Q: The target is a DUF3703 domain-containing protein from Pseudomonadota.

Target sequence: MSKFAKNIAPYITEELAKSEETLRLGDPAKAFMHLENAHILGQESTYWHVKVHYLMLLWGLKQGNSKEVFGQVIRIIGAALLTSIKGVPVGNTGGSNVSPITPMPIKPEQAEIIAKAKENA

Starting minibinder: EDEFVDFIFEEAKNSGDEDDIAFAVLQFLIRKLGLNRDDLSVLIAFLEANSDDDSEEYRAVYRALKAIADQ

The predicted pose of the binder on its target:
């Protein structure tokens, strides 16, 4: 796991915990929003990027959403190829209908967290 | 789960081929979720019916599923 991946981990795990709690409370749409937040935070880390897409896949399974499940399989493969082997720093997005190169909206607080994680890496 | 991520990360380091990565991901998921040949047939039929997403990753997943099902 890279230094960036270690630095960003507390923030990602917080979002993942919120996702699990929200799903348990019966709000799967909000649970997915927390997965999207985790994706934004971790997209520069191959480790977190792949993990978050896997968790999105599991969410799709729980909801019976086969389109989301299959889209996430494709996204896992894209994340692995684009960030690790080719050496190309291409950001990936969440959700099955989004292009791998489409920028996601980033909140100011998210941008600050990412910047600090990079600075200390 | 962390086991899945570690496996895919190592596979990606050793291979740059979309087909190899797709094959590895699918084999892991099939084993983890306990998918049988009937499940694979349903997934293949789904891909054939919904082939409007013509990405390179999409084609790699389709080829890998067919290869596994033909085993």
């Amino acid at each position: 796991m890279s230094k960036f991946a270690k630095n960003i981990a507390p923030y990602i795990t917080e979002e993942l915990a919120k996702s699990e709690e929200t799903l348990r409370l019966g709000d799967p749409a909000k649970a997915f929003m927390h997965l999207e937040n985790a994706h934004i935070l971790g997209q520069e880390s191959t480790y977190w990027h792949v993990k978050v897409h896997y968790l999105m896949l599991l969410w799709g399974l729980k909801q019976g959403n086969s389109k989301e499940v299959f889209g996430q399989v494709i996204r896992i493969i894209g994340a692995a190829l684009l960030t690790s082997i080719k050496g190309v720093p291409v950001g990936n997005t969440g959700g099955s209908n989004v292009s791998p190169i489409t920028p996601m909206p980033i909140k100011p607080e998210q941008a600050e967290i990412i910047a600090k994680a990079k600075e200390n890496a | 789960e962390d086991e899945f991520v570690d496996f895919i990360f190592e596979e990606a380091k050793n291979s740059g081929d979309e087909d190899d990565i797709a094959f590895a991901v699918l084999q892991f998921l099939i084993r983890k979720l306990g998918l049988n040949r009937d499940d694979l047939s349903v997934l293949i039929a789904f891909l054939e019916a919904n082939s409007d997403d013509d990405s390179e990753e999409y084609r790699a997943v389709y080829r890998a599923l067919k290869a596994i099902a033909d085993q």

A: All structures and binding outcomes discussed here come from computational prediction, with nothing measured.

Q: What does A22G do in the binder's second helix?

A: Predicted binding is reduced. Ala22 rests against the target's Ile77, whereas the glycine variant cannot be placed on the target with confidence. Glycine removes the side chain and makes the backbone more flexible, which probably unsettles the helix.

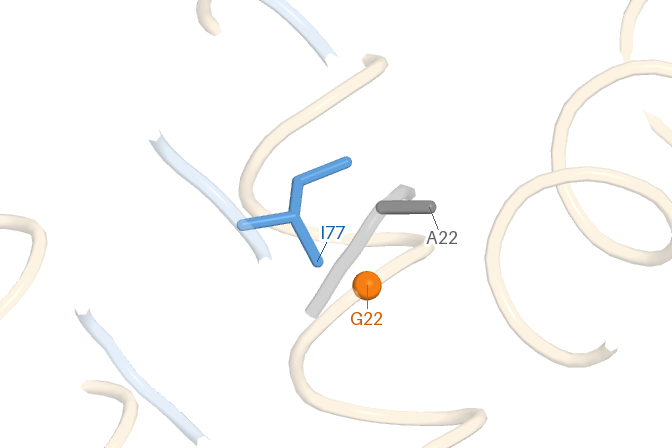
A22G beside the target's Ile77, with the old side chain in gray, the new one in orange and target residues in blue. These views use one predicted model apiece and draw its polar contacts as dashes; some don't hold up in repeat predictions, and the text doesn't count them.

Q: What about I8P, in the first helix?

A: It is expected to hurt. Ile8 makes a hydrophobic contact with the target's Val50, and with proline no reliable pose emerges. Proline lacks the amide hydrogen needed for helical hydrogen bonding, so it may distort the helix as well as remove that contact.

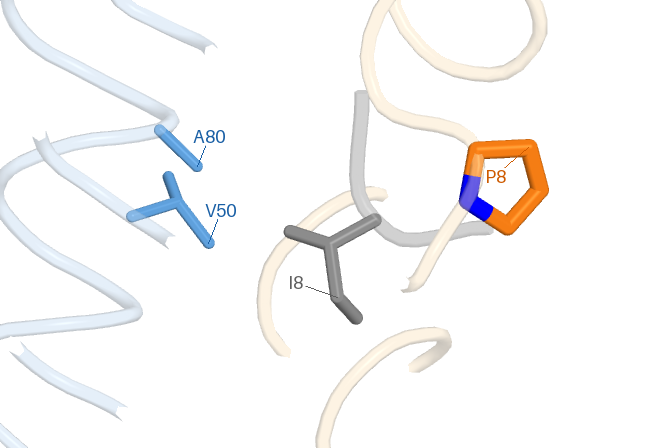
I8P laid onto the earlier pose, with the target's Val50 and Ala80.

Q: And F4Q, a turn earlier?

A: The modelled interaction gets weaker. The Phe4 ring lies against the target's Tyr54 and Ile76, while the glutamine variant's position is uncertain. A flexible polar amide is probably a poor match for these aromatic and aliphatic neighbors.

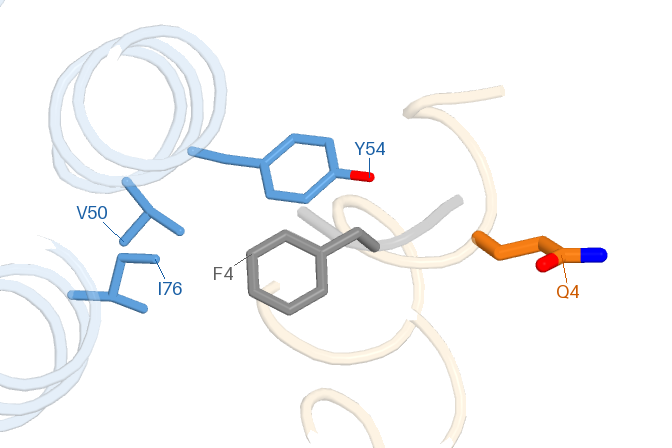
F4Q laid onto the earlier pose, with the target's Val50, Tyr54 and Ile76.

Q: How does E1S fare, at the binder's N-terminus?

A: Predicted binding is essentially unchanged. Glu1 only grazes the target's Tyr54, and serine finds no lasting partner. This loose end seems to contribute little, and the starting sequence remains the best design so far.

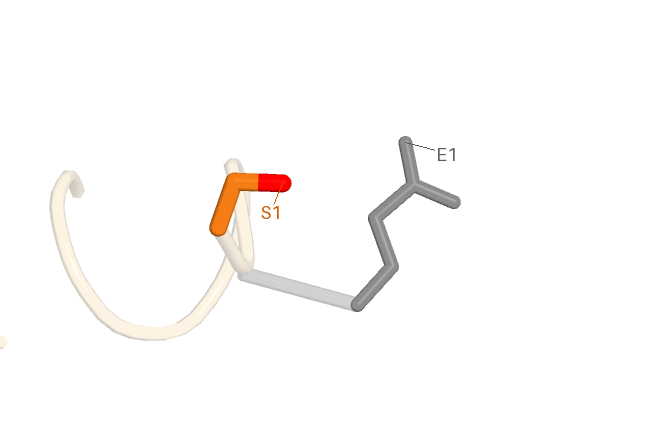
E1S with the old binder laid onto the new pose, and no target residue near enough to draw.

Q: The next step is L29H, in the second helix. What happens?

A: This substitution is expected to hurt. Leu29 leans on the target's Tyr54, but histidine leaves the model unsure where the binder sits. Its rigid, polar ring likely suits this hydrophobic surface less well than leucine does.

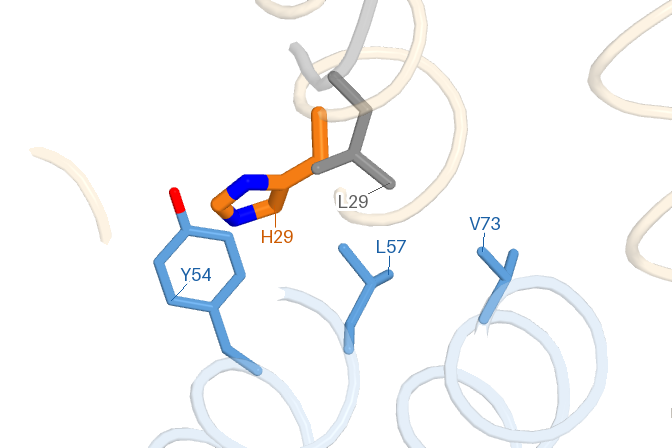
L29H laid onto the earlier pose, with the target's Tyr54, Leu57 and Val73.

Q: What comes of V5E+K13Q+S15K, in the first helix and the following loop?

A: Together they reduce predicted binding, and no dependable pose remains. Val5 sits against the target's Tyr47 and Lys51, while the binder's Lys13 and Ser15 have no regular partners. Putting a charge in place of a packed valine is a plausible cause, but the effects cannot be separated.

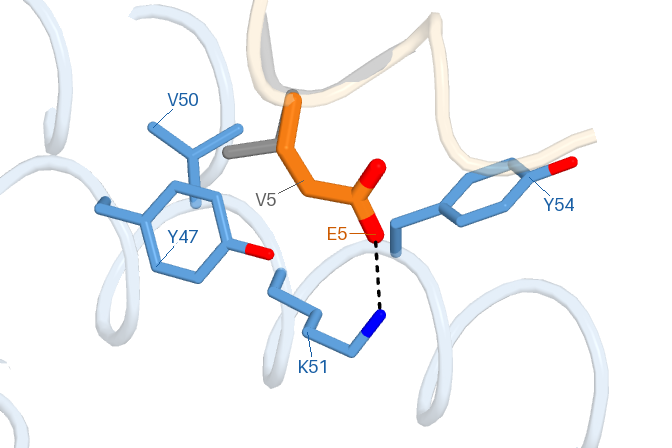
V5E with the target's Tyr47, Val50, Lys51 and Tyr54.

Q: What does A12K do, late in the first helix?

A: Predicted binding is improved. Ala12 simply touches the target's Ala80, whereas lysine hydrogen-bonds to that residue's backbone, plausibly because its long side chain brings an amino group within reach of the carbonyl. The pose also shifts: the binder's Leu26 meets the target's Ile77, which the binder's Ile21 leaves. The rearrangement may contribute too, and this becomes the best design so far.

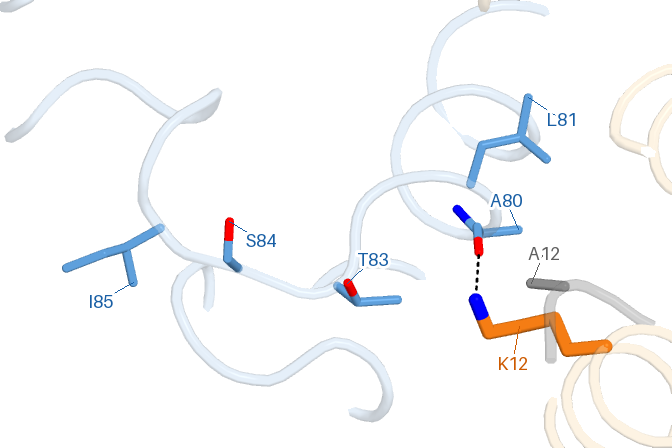
A12K with the target's Ala80, Leu81, Thr83, Ser84 and Ile85.

Q: With Lys12 in place, what about N50E, in the loop after the third helix?

A: The modelled interaction gets stronger. Asn50 has no consistent partner, but glutamate forms a salt bridge with the target's Arg75. Its added length and negative charge probably explain the gain, even though the binder's Phe46 loses touch with the target's Gly71 and Ile74. Glu50 is carried forward.

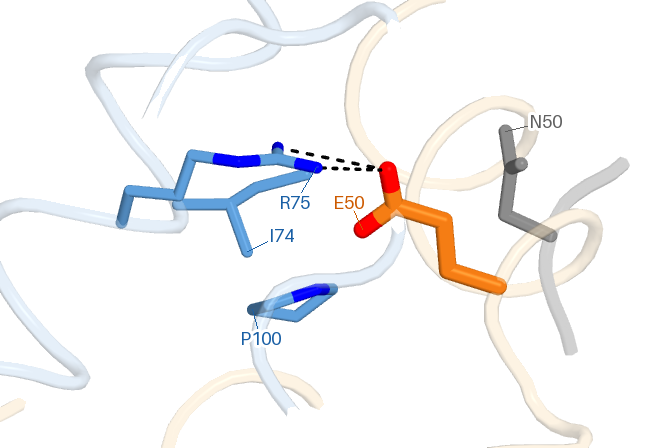
N50E with the target's Ile74, Arg75 and Pro100.

Q: How does V5P fare, back in the first helix?

A: Predicted binding is sharply reduced. Proline touches the target's Tyr47 and Lys51 just as valine does, so the local contacts do not explain it. Elsewhere, the binder's Phe9 leaves the target's Thr46 and the Glu50 salt bridge disappears, suggesting that a change in the helix backbone disturbs the wider fit.

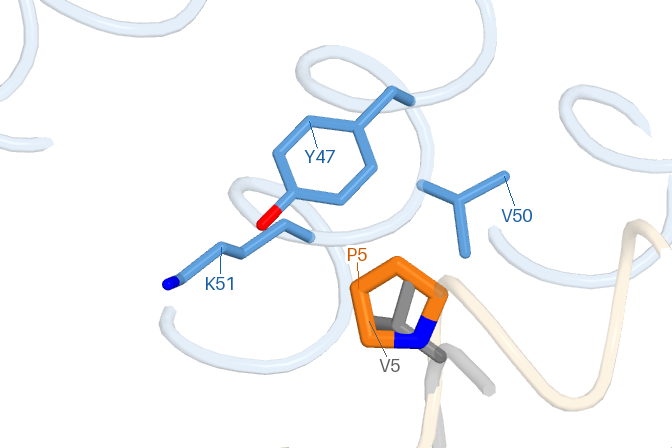
V5P with the target's Tyr47, Val50 and Lys51.

Q: And reversing the loop's charge with E50R?

A: That is expected to hurt. The salt bridge to the target's Arg75 is gone, and the new arginine merely brushes the target's Pro100. With glutamate ahead of both asparagine and arginine, the likely preference is for a negative charge facing Arg75.

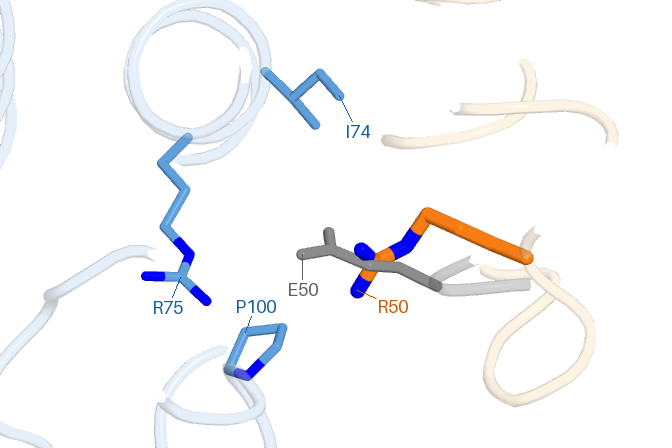
E50R with the target's Ile74, Arg75 and Pro100.

Q: What about L35I, in the loop between the second and third helices?

A: The modelled interaction gets weaker. Leu35 has only a glancing contact with the target's Phe70, and isoleucine keeps none. The pose moves, and the binder's Leu26, Leu29 and Leu33 lose the target's Ile77, Ile76 and Leu57, respectively, though other contacts form. Branching nearer the backbone may reshape the loop and reposition the helices.

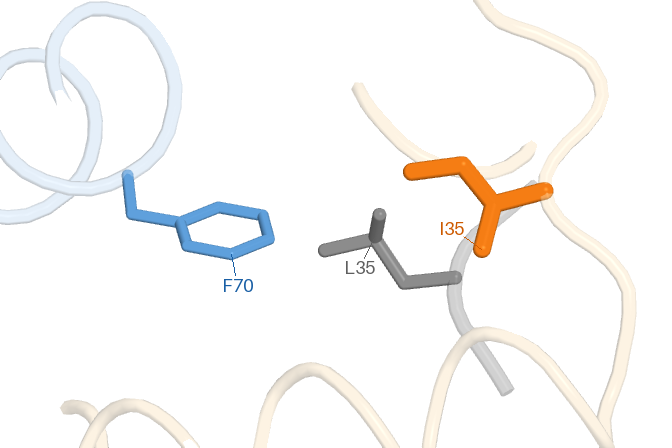
L35I with the target's Phe70.

Q: What does L26E do in the second helix?

A: It is expected to hurt badly. In the best design so far, Leu26 lies against the target's Ile77, and with glutamate the model finds no trustworthy arrangement. Burying a carboxylate against a hydrocarbon surface means shedding water without gaining a partner, which probably accounts for the drop.

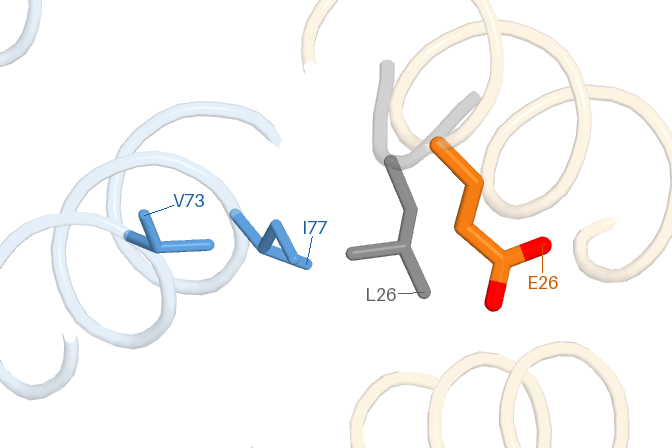
L26E with the target's Val73 and Ile77.

Q: This step is L33V+L43F+D53E, in the second helix, the third helix and the loop after it. What is the result?

A: The combination improves predicted binding. Leu33 packs against the target's Leu57 and Leu61, while the shorter valine only skims Tyr54, Leu58 and Leu61. Phe43 keeps leucine's contacts with the target's Phe70 and Val73 but gives up Ile74. Neither residue at binder position 53 engages the target steadily.

The pose shifts, bringing the binder's Ile21 and Ala22 onto the target's Ile77 in place of Val25 and Leu26. Aromatic packing by Phe43 may help, but no single substitution can take the credit. All three are kept.

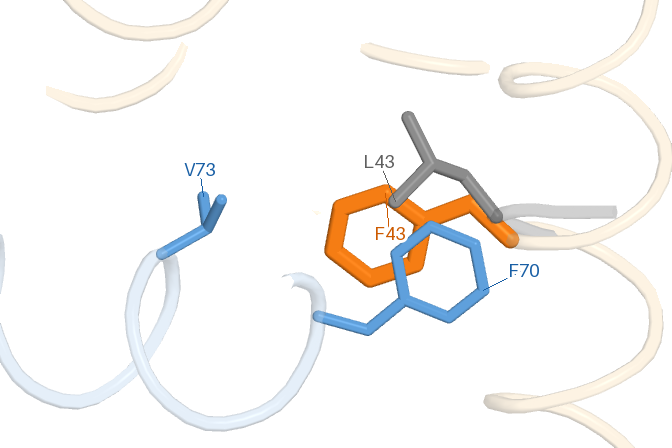
L43F with the target's Phe70 and Val73, the old binder laid onto the new pose.

Q: On that background, how does A22Y fare?

A: The modelled interaction gets much weaker. Tyrosine still touches the target's Ile77, as alanine does, but the binder's Glu57 loses that residue, and its Val42 and Phe43 lose the target's Phe70 and Val73. The ring seems too bulky for this spot and may lever neighboring helices away.

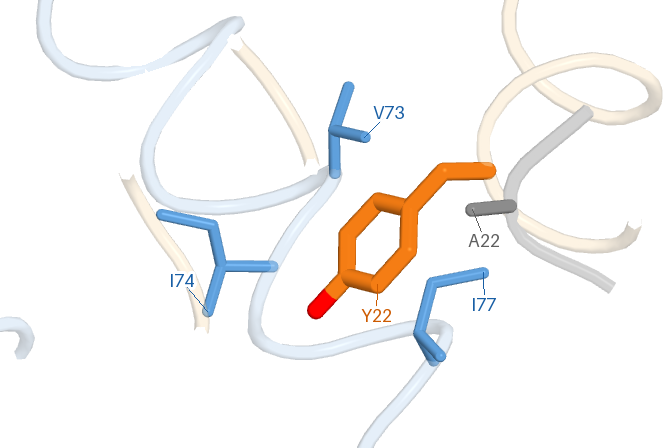
A22Y with the target's Val73, Ile74 and Ile77.

Q: What about F9L+D39N+E57H, in the first, third and fourth helices?

A: Predicted binding is reduced. Leu9 retains phenylalanine's contact with the target's Tyr47 but not Thr46. Asn39 loses aspartate's faint touch on the target's Phe70. His57 meets the target's Gly78 and Leu82, where glutamate meets Ile77 and Gly78. Thinner packing could be responsible, though the share of each substitution is unknown.

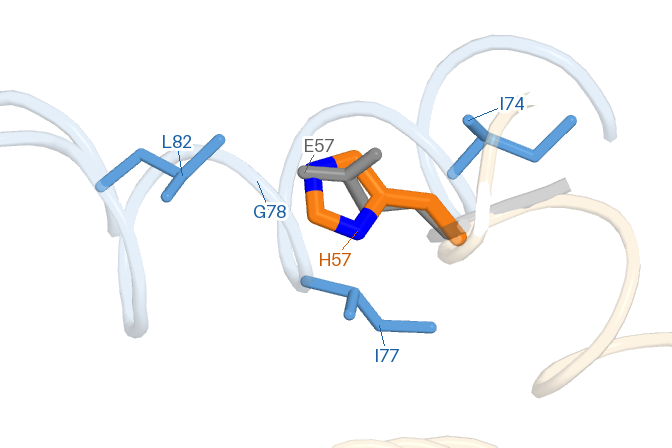
E57H with the target's Ile74, Ile77, Gly78 and Leu82.

Q: And E18P, near the start of the second helix?

A: It is expected to help. Both residues contact the target's Leu81, but proline offers a compact nonpolar ring in place of a charged side chain. A helix's first turn also accommodates proline readily, so it may steady the backbone. The binder's Val25 and Val61 gain contact with the target's Ile77 as Ile21 loses it. This is now the best design so far.

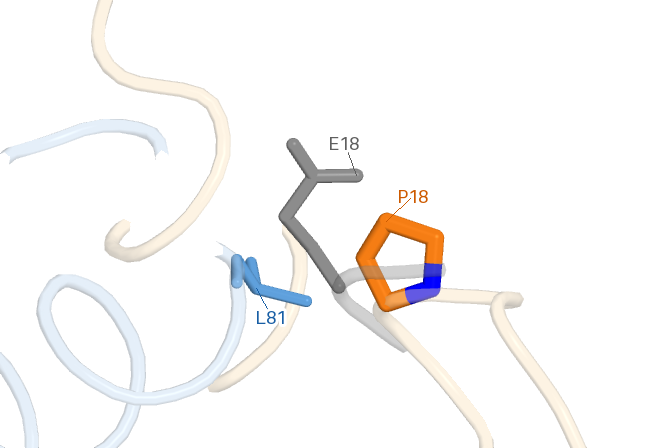
E18P with the target's Leu81.

Q: What does A22S do, a turn further along?

A: Predicted binding stays about the same. Serine has only marginal contact with the target's Ile77, where alanine packs against it. Taken with glycine and tyrosine, this suggests that a small side chain matters more here than a close hydrophobic contact. Ala22 stays.

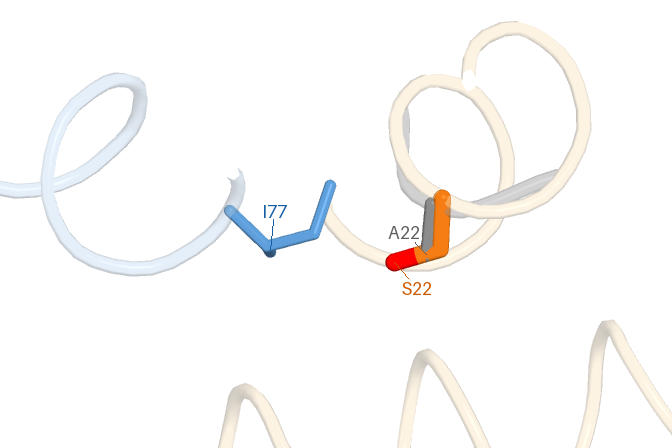
A22S with the target's Ile77.

Q: How about F43A, in the third helix?

A: The modelled interaction gets weaker. Alanine still touches the target's Phe70 but no longer reaches Val73. The binder's Val42 and Phe46 also lose Phe70, although its Leu35 and Leu65 gain it. A large hydrophobic side chain appears to support this patch, so Phe43 is retained.

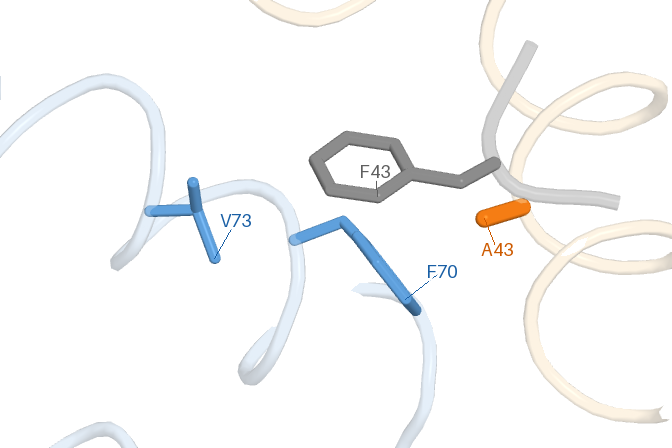
F43A with the target's Phe70 and Val73.

Q: Which design is best overall?

A: It carries A12K+E18P+L33V+L43F+N50E+D53E. Its predicted binding is greatly improved over the start, and its interface is modelled with confidence.

Final sequence: EDEFVDFIFEEKKNSGDPDDIAFAVLQFLIRKVGLNRDDLSVFIAFLEAESDEDSEEYRAVYRALKAIADQ

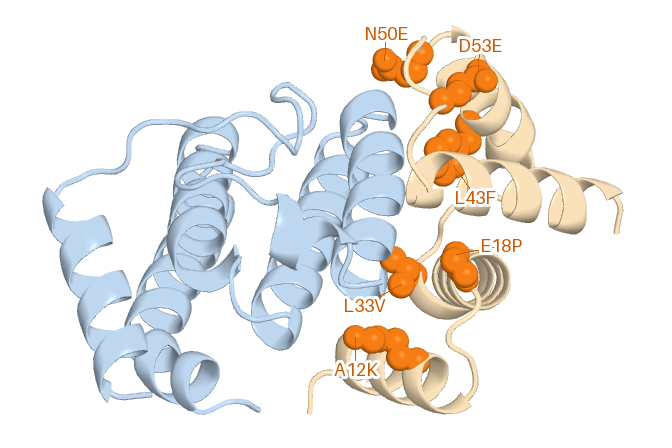
The whole final complex, with the target pale blue, the binder pale orange and side chains that differ from the start as orange spheres.

Q: What does this target want from a binder?

A: The predictions favor broad hydrophobic coverage of its helices. The binder's Phe4, Val5, Ile8 and Phe9 cover the target's Thr46, Tyr47, Val50, Lys51, Tyr54 and Ile76. The binder's Val42, Phe43 and Phe46 gather around the target's Phe70, while its Leu47, Glu57, Tyr58 and Val61 meet the target's Ile74. In the second helix, the model prefers proline at 18 against the target's Leu81, a small side chain at 22 beside Ile77, and leucine at 26 and 29.

Around that core, the predictions favor polar groups with specific partners. The binder's Lys12 hydrogen-bonds to the backbone of the target's Ala80, and its Asp2 pairs with the target's Lys51. Glutamate is also favored at binder position 50, although its salt bridge to the target's Arg75 is not among the final design's main contacts.

On the binder, the predictions argue against polar or charged replacements at 4, 26 and 29, proline at 5 or 8, glycine or a bulky ring at 22, isoleucine at 35, a side chain as small as alanine at 43, and a positive charge at 50.